The binder covered a mostly helical surface of a transposase DDE domain-containing protein from Oscillatoriales, where hydrophobic side chains lay among charged and polar ones.

Target sequence: MHTYHQIPKWRLEREYLISIARGCGLATCSLKMINAKTWEKPIIFIRTILGNLRRIIIHLSKYRGRVNTDIIAAFEREFFWSSLLSTFWFLKNVIKGKFLAK

Starting sequence of the 90-residue minibinder: EEFERERETLPFDLPDGRFYVYFERIKVNGRYLLIAFFYDEDGRLFAFAWFSSDSEEKIEKFKEKVIELAEKNKKINKKPTHDDIEDLQN

The predicted pose of the binder on its target:
């Protein structure tokens, strides 16, 4: 028997899932905006911020300390955090476009 | 701790294109995570959803809802939008 290599395949899987959560989270604001009318965009922007802040707070109260050992909880937290950051990513791109157009 | 992962891709052909639904299903210590990705023919992600539960039945029910949405959109010759997918999550 020589299964001492139960090596951190779970660590690789954790990082893989975290990267998925981050990628999907960061895309959230842009995906919500694709079919939005101009007047809807500020509403979507604010709802994305407030909705993800609420989910982060609820998630912290439910899973604090367990994120390091519960891979699904880690995925959820990373997604909510990245979805919140997606609003700043969207805003940064809007500002960048304005500067380029002068 | 038990870690299980399953992957599945379903194509949906349209008259002038197609889209794919890619599922990742993960089971860890009695909890489940299902992730659905929607890709176009160029490999571009245009929608996604995920659902986590301690109930395998709820996970399978969510998967069925995603597939039903994809089939409905195929019948009307349109790719689903991210809003359509988000509505499944409530």
């Amino acid at each position: 028997m020589h299964t001492y290599h139960q090596i951190p395949k779970w660590r690789l899987e954790r990082e893989y899932l975290i990267s998925i959560a981050r990628g999907c989270g960061l895309a959230t604001c842009s995906l919500k905006m694709i079919n939005a009318k101009t007047w809807e965009k500020p509403i979507i922007f604010i709802r994305t911020i407030l909705g993800n802040l609420r989910r982060i707070i609820i998630h912290l109260s439910k899973y604090r300390g367990r994120v390091n050992t519960d891979i699904i909880a880690a995925f959820e937290r990373e997604f909510f955090w990245s979805s919140l950051l997606s609003t700043f990513w969207f805003l940064k791109n809007v500002i960048k476009g304005k500067f380029l157009a002068k | 701790e038990e870690f299980e992962r399953e992957r599945e891709t379903l194509p949906f052909d349209l008259p002038d294109g197609r889209f794919y639904v890619y599922f990742e299903r993960i089971k860890v210590n009695g909890r489940y995570l299902l992730i659905a990705f929607f890709y176009d023919e160029d490999g571009r992600l245009f929608a996604f959803a995920w659902f986590s539960s301690d109930s395998e039945e709820k996970i399978e029910k969510f998967k069925e809802k995603v597939i039903e949405l994809a089939e409905k959109n195929k019948k009307i010759n349109k790719k689903p939008t991210h809003d359509d997918i988000e509505d499944l999550q409530n």

All structures here were computer models, and every effect on binding was predicted by evaluating them rather than measured. Each variant was built on the incumbent, the best design so far. Mutations always refer to the binder.

The first variant combined Leu33Phe and Ile35Leu in strand 3, where both original residues touched target Phe75 and Leu33 also met Ile72. It came out level in the prediction and was set aside. Phe33 additionally reached target Leu17 and Ile71, and Leu35 reached Ile20, but losses elsewhere may have offset this packing.

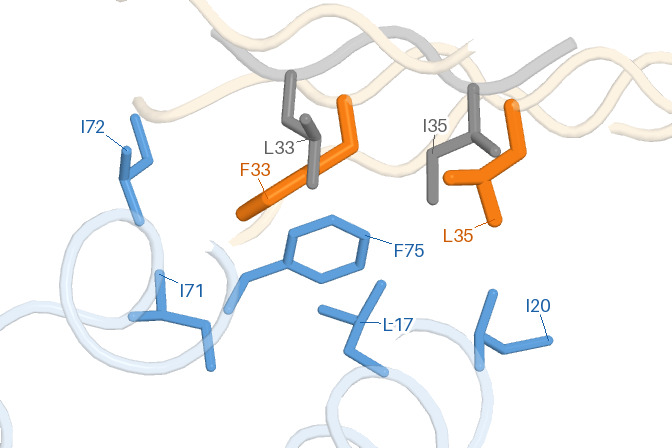
Leu33Phe and Ile35Leu near target Leu17, Ile20, Ile71, Ile72 and Phe75, with old side chains gray, new ones orange and target residues blue. Here and below, any dashes link polar atoms that lie close in one sampled model; the text follows the consensus of the predictions, so the two can differ.

Leu33Met came with Leu45Ser, at a loop residue grazing target Leu31, and Ser52Tyr, at a strand 4 residue hydrogen-bonded to target Glu76. Together they were predicted to diminish binding sharply. Met33 kept the same partners and Tyr52 added hydrogen bonds to target Lys62 and Tyr63, but binder Arg31 lost its bonds to Tyr63 and Glu76. The bulky ring may have crowded the arginine.

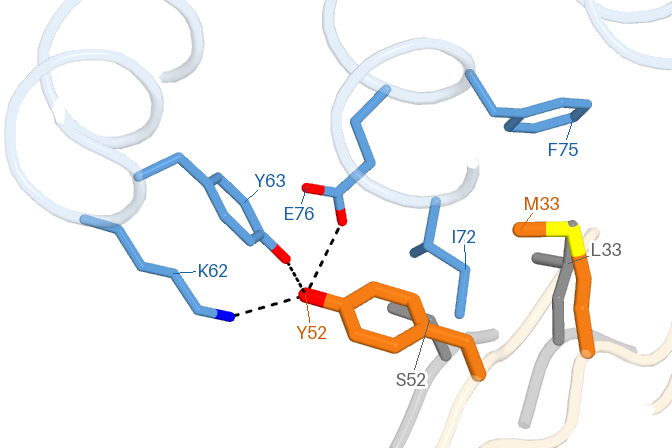
Ser52Tyr and Leu33Met beside target Lys62, Tyr63, Ile72, Phe75 and Glu76.

Arg31Ile replaced that strand 3 arginine, which also formed a salt bridge with target Asp70. It was joined by Tyr32Phe, which began at the fringe of target Ile72, and Phe48Leu, where a strand 4 ring lay against target Cys24, Leu31 and Phe79. The variant underperformed badly in silico. Leu48 retained those partners, whereas Ile31 touched only Ile72, making the lost polar bonds a likely cause.

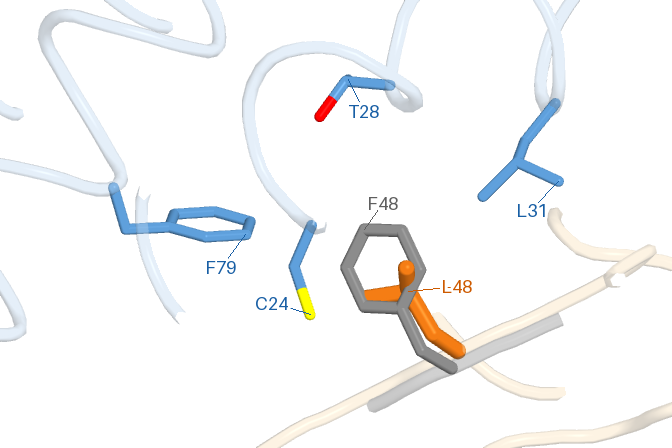
Phe48Leu among target Cys24, Thr28, Leu31 and Phe79.

Glu1Asp shortened a terminal residue that brushed target Thr69, and Asp83Asn neutralized a helix 2 residue with no stable partner. The pair came out ahead in the prediction and became the incumbent. Asp1 made no lasting contact, while Asn83 hydrogen-bonded to the backbone of target Lys32. An amide can donate a hydrogen bond where a carboxylate cannot, a plausible though untested explanation.

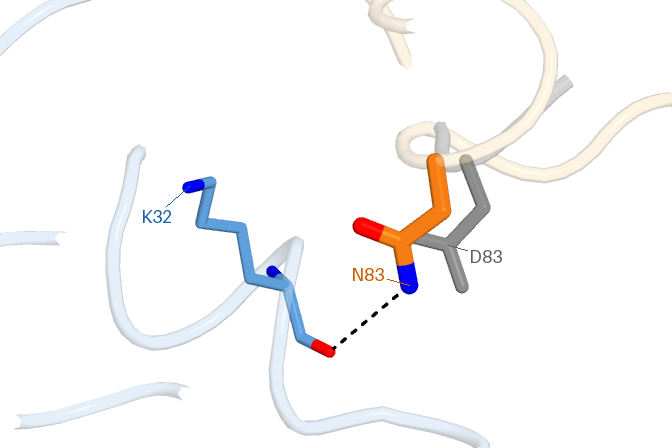
Asp83Asn next to target Lys32.

Phe48Leu returned alongside Phe3Ser, in strand 1, where the ring rested on target Glu13. This variant was predicted to diminish binding. Leu48 again kept its partners, but Ser3 lost contact and the binder shifted position. Giving up two aromatic rings probably left the surfaces less closely fitted.

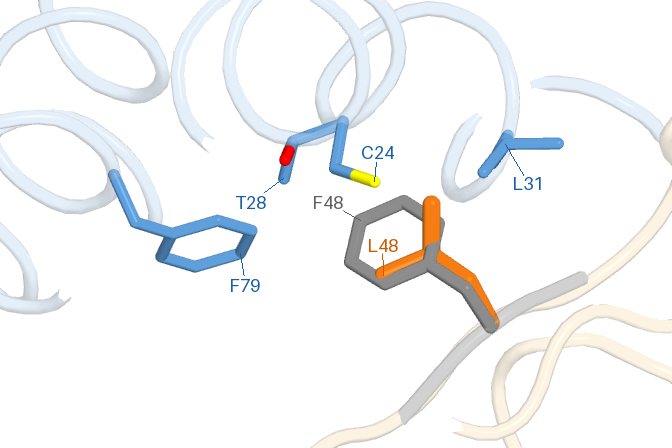
Phe48Leu with target Cys24, Thr28, Leu31 and Phe79.

Phe48Glu put a charge in the same hydrophobic patch, Ser52Gly removed the hydroxyl bound to target Glu76, and Glu86Val replaced the helix 2 partner of target Lys32. The prediction placed this variant far behind. Glu48 no longer reached target Phe79, and both the hydrogen bond and the salt bridge vanished. Burying a carboxylate is generally costly and probably added to these losses.

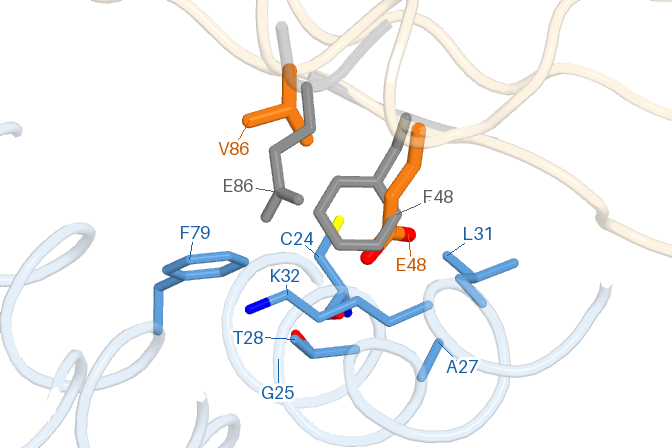
Phe48Glu and Glu86Val near target Cys24, Thr28, Leu31, Lys32 and Phe79.

Arg31Leu again changed the arginine bonded to target Tyr63, Asp70 and Glu76. With it came Trp50Phe, where a strand 4 indole spanned target Phe75, Glu76, Phe79 and Phe80, and His82Arg, in helix 2 against target Leu31. In silico, the variant underperformed by a wide margin. Arg82 gained contact with target Lys32, but Phe50 lost Glu76 and binder Leu31 kept only Ile72. Dismantling the contacts around Glu76 was a likely cost.

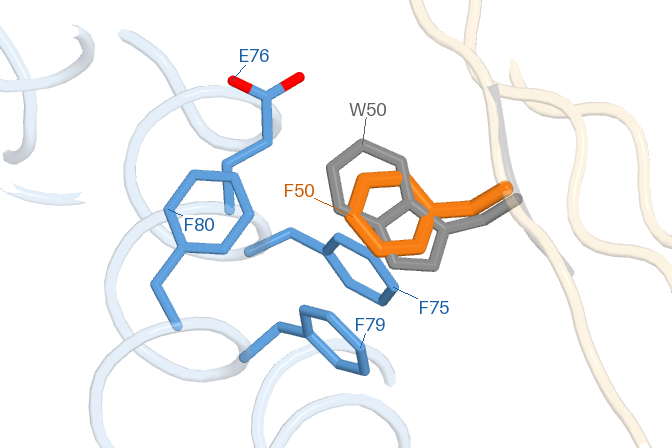
Trp50Phe against target Phe75, Glu76, Phe79 and Phe80.

Glu24Gln altered a strand 2 residue hydrogen-bonded to target Tyr16, while Ser52Leu replaced the serine bonded to target Glu76. The pair came out behind in the prediction. Gln24 preserved its bond, but Leu52 settled against target Ile72, and Glu76 lost its bonds to both position 52 and binder Arg31. That pointed toward the leucine without isolating it.

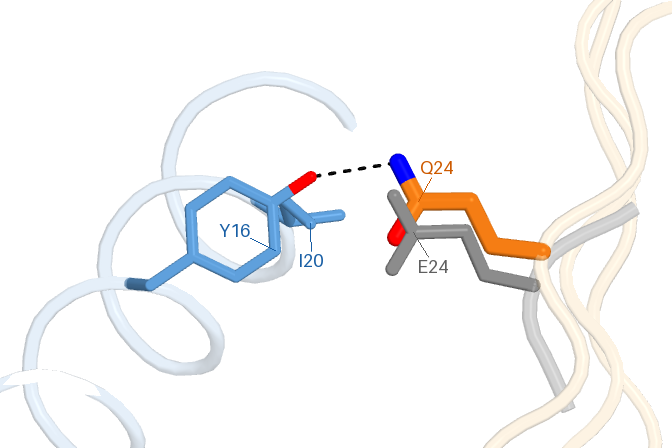
Glu24Gln near target Tyr16 and Ile20.

Ile26Leu reshaped the strand 2 contact with target Leu17, and Glu86Asp shortened the acid paired with target Lys32. Predicted binding was essentially unchanged, so the incumbent stayed. Both interactions survived, suggesting that chemical character mattered more here than exact shape.

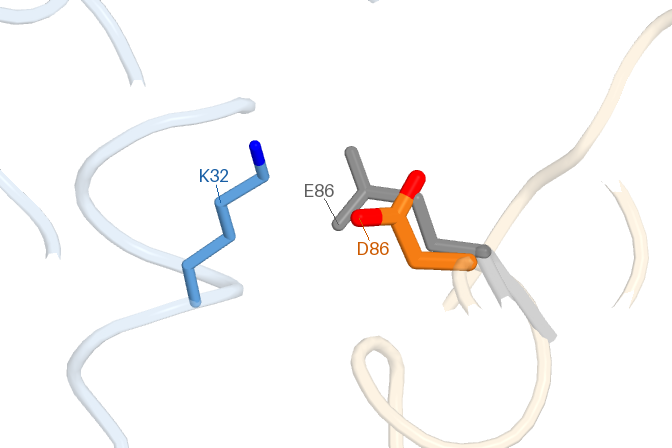
Glu86Asp facing target Lys32.

Phe3Leu and Arg5Lys changed two strand 1 neighbors of target Glu13, the first lying against it and the second forming a salt bridge and also touching Tyr16. The variant roughly tied in silico and was not retained. Lys5 left Tyr16, but both new residues still met Glu13, which apparently sufficed.

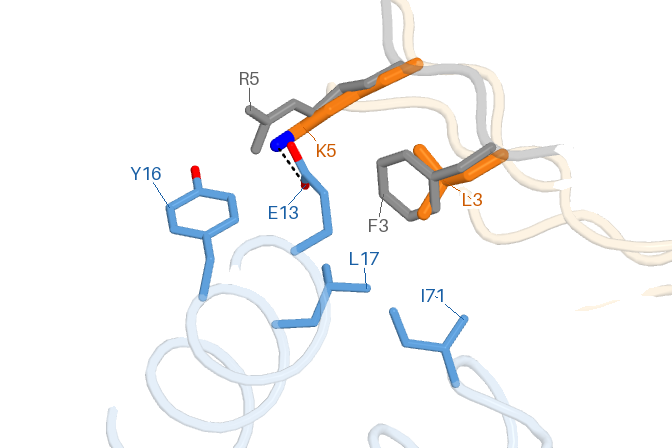
Phe3Leu and Arg5Lys near target Glu13, Tyr16, Leu17 and Ile71.

Arg5Lys was then paired with Leu45Phe, at the loop position skimming target Leu31. The prediction again showed no clear difference, leaving the incumbent in place. Lys5 maintained the bridge to target Glu13, and Phe45 found no consistent partner, so little had changed at the interface.

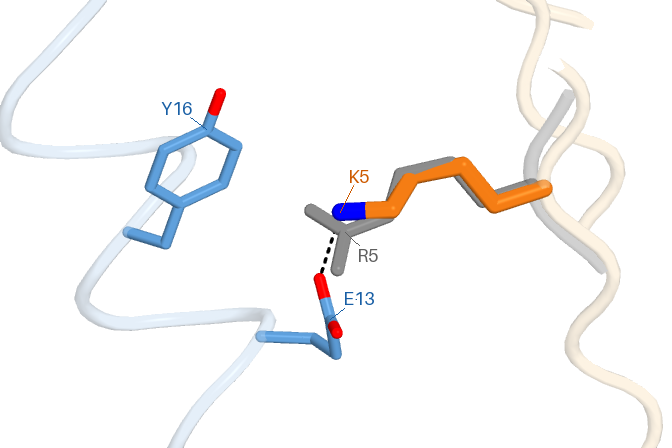
Arg5Lys beside target Glu13 and Tyr16.

Phe37Met changed the strand 3 residue covering target Ile20 and Cys24. It came with Thr81Tyr, in a loop just reaching target Asn35, and Ile85Val, at a helix 2 position without steady contact. The trio was predicted to boost binding and became the incumbent. Met37 kept both partners, Tyr81 lay against Asn35, and Val85 stayed unengaged. Binder Phe48 and His82 also gained target Thr28 and Lys32, respectively. Flexible methionine may have allowed closer seating, though no mutation could be credited alone.

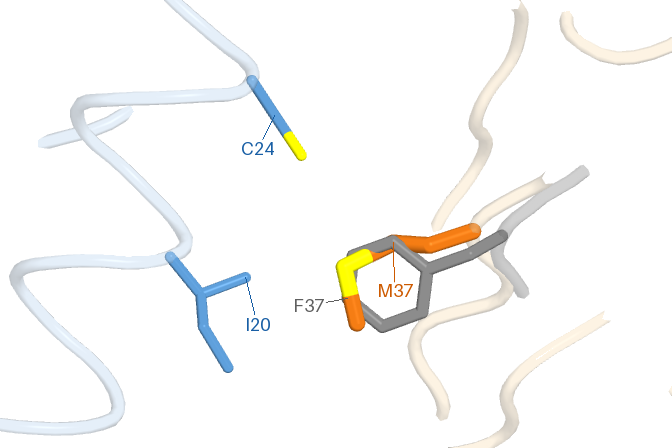
Phe37Met against target Ile20 and Cys24.

Met37Phe restored the ring over target Ile20 and Cys24, Phe48Tyr added a hydroxyl near Cys24 and Thr28, and Arg31Pro replaced the arginine bridging Asp70 and Glu76. This combination fell far behind in the prediction. Tyr48 hydrogen-bonded to Thr28 and the Cys24 backbone, but Pro31 touched only target Ile72. The arginine's bonds were probably missed again, and proline can also distort a strand.

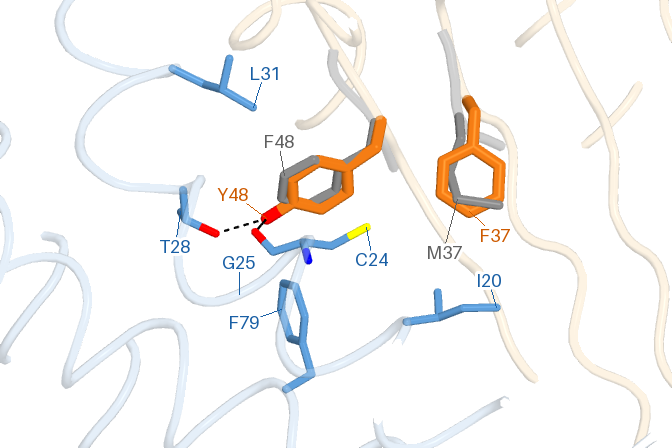
Phe48Tyr and Met37Phe near target Ile20, Cys24, Thr28, Leu31 and Phe79.

Arg5Lys and Glu86Gln changed the partners of target Glu13 and Lys32, while Leu33Asp placed an acid where leucine met target Ile72 and Phe75. The variant was predicted to diminish binding greatly. No reliable bound arrangement emerged, so its contacts could not be read. Since Lys5 had been tolerated, suspicion fell on a buried Asp33, perhaps together with the lost charge at position 86.

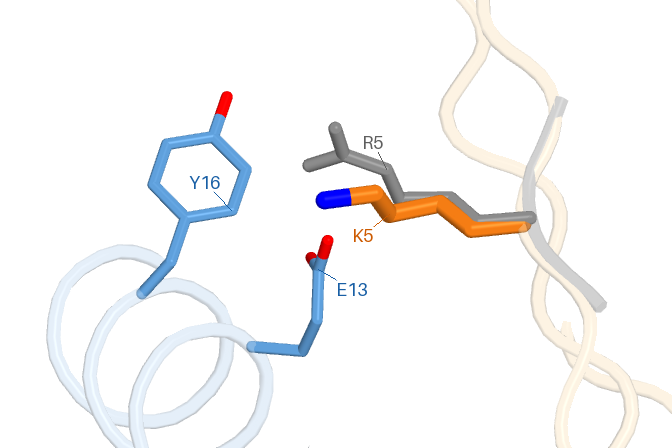
Arg5Lys near target Glu13 and Tyr16, with the variant superimposed on the earlier design's pose.

Glu24Lys reversed the charge of the residue bonded to target Tyr16, and Ala47Val enlarged a strand 4 residue at the edge of target Leu31. The pair underperformed in silico. Lys24 abandoned Tyr16 for Leu17 and a salt bridge with Glu13, Val47 had no stable contact, and the binder moved. Its Phe3 and Ile35 lost packing, which the new bridge apparently did not repay.

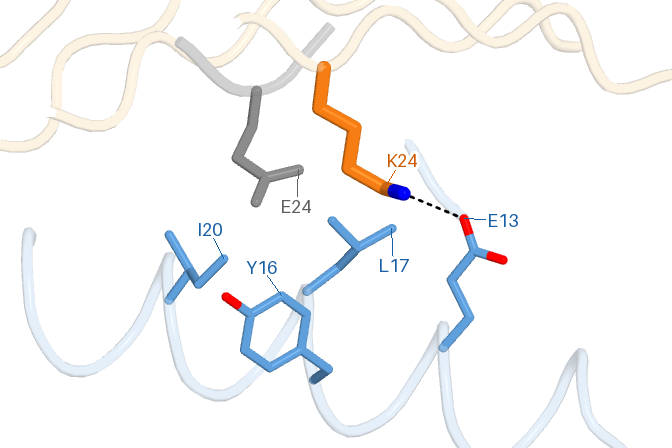
Glu24Lys among target Glu13, Tyr16, Leu17 and Ile20.

Ile26Phe enlarged the residue on target Leu17, and Tyr81Lys replaced the ring on target Asn35. The variant came out about even in the prediction and was not adopted. Phe26 still touched Leu17, while Lys81 only grazed Asn35, suggesting that the tyrosine's contact was dispensable.

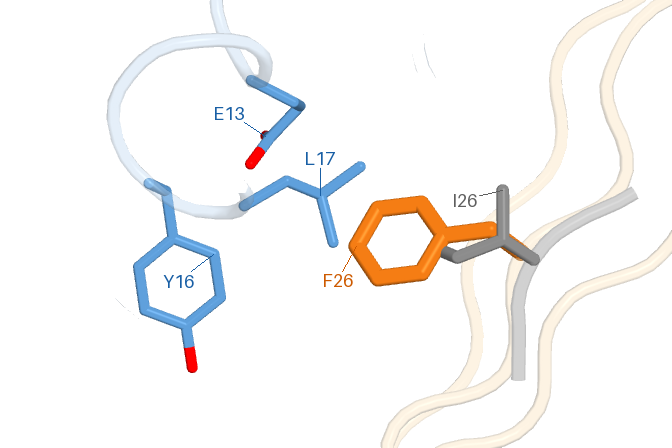
Ile26Phe near target Glu13, Tyr16 and Leu17.

The best design therefore carried Glu1Asp, Phe37Met, Thr81Tyr, Asp83Asn and Ile85Val. It far outperformed the starting design in silico, with a confidently modelled interface.

Final sequence: DEFERERETLPFDLPDGRFYVYFERIKVNGRYLLIAMFYDEDGRLFAFAWFSSDSEEKIEKFKEKVIELAEKNKKINKKPYHNDVEDLQN

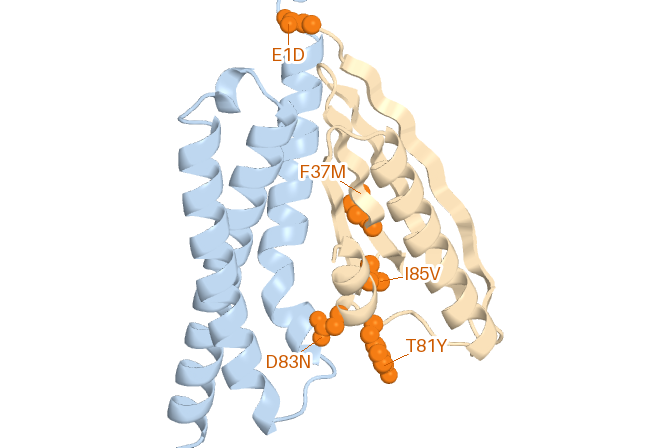
The final complex, with the target pale blue, the binder pale orange and side chains that differ from the start as orange spheres.

Although mutations were always tested in groups, the predictions favored a hydrophobic center with polar anchors. On the binder, that meant nonpolar residues at 33, 35 and 37 over target Ile20, Cys24, Ile72 and Phe75, with Phe48 and Trp50 covering the patch around target Leu31 and Phe79. Binder Arg31 and a small Ser52 served the target's Tyr63, Asp70 and Glu76 cluster. Binder Asn83 and an acid at 86 suited target Lys32, a positive residue at 5 suited Glu13, and glutamate or glutamine at 24 suited Tyr16. Position 26 accepted several hydrophobic shapes, and position 81 seemed permissive. The predictions disfavored variants that replaced Arg31, Phe48 or Ser52, put acids into the hydrophobic center, or reversed the charge at 24, even when new hydrogen bonds or salt bridges formed.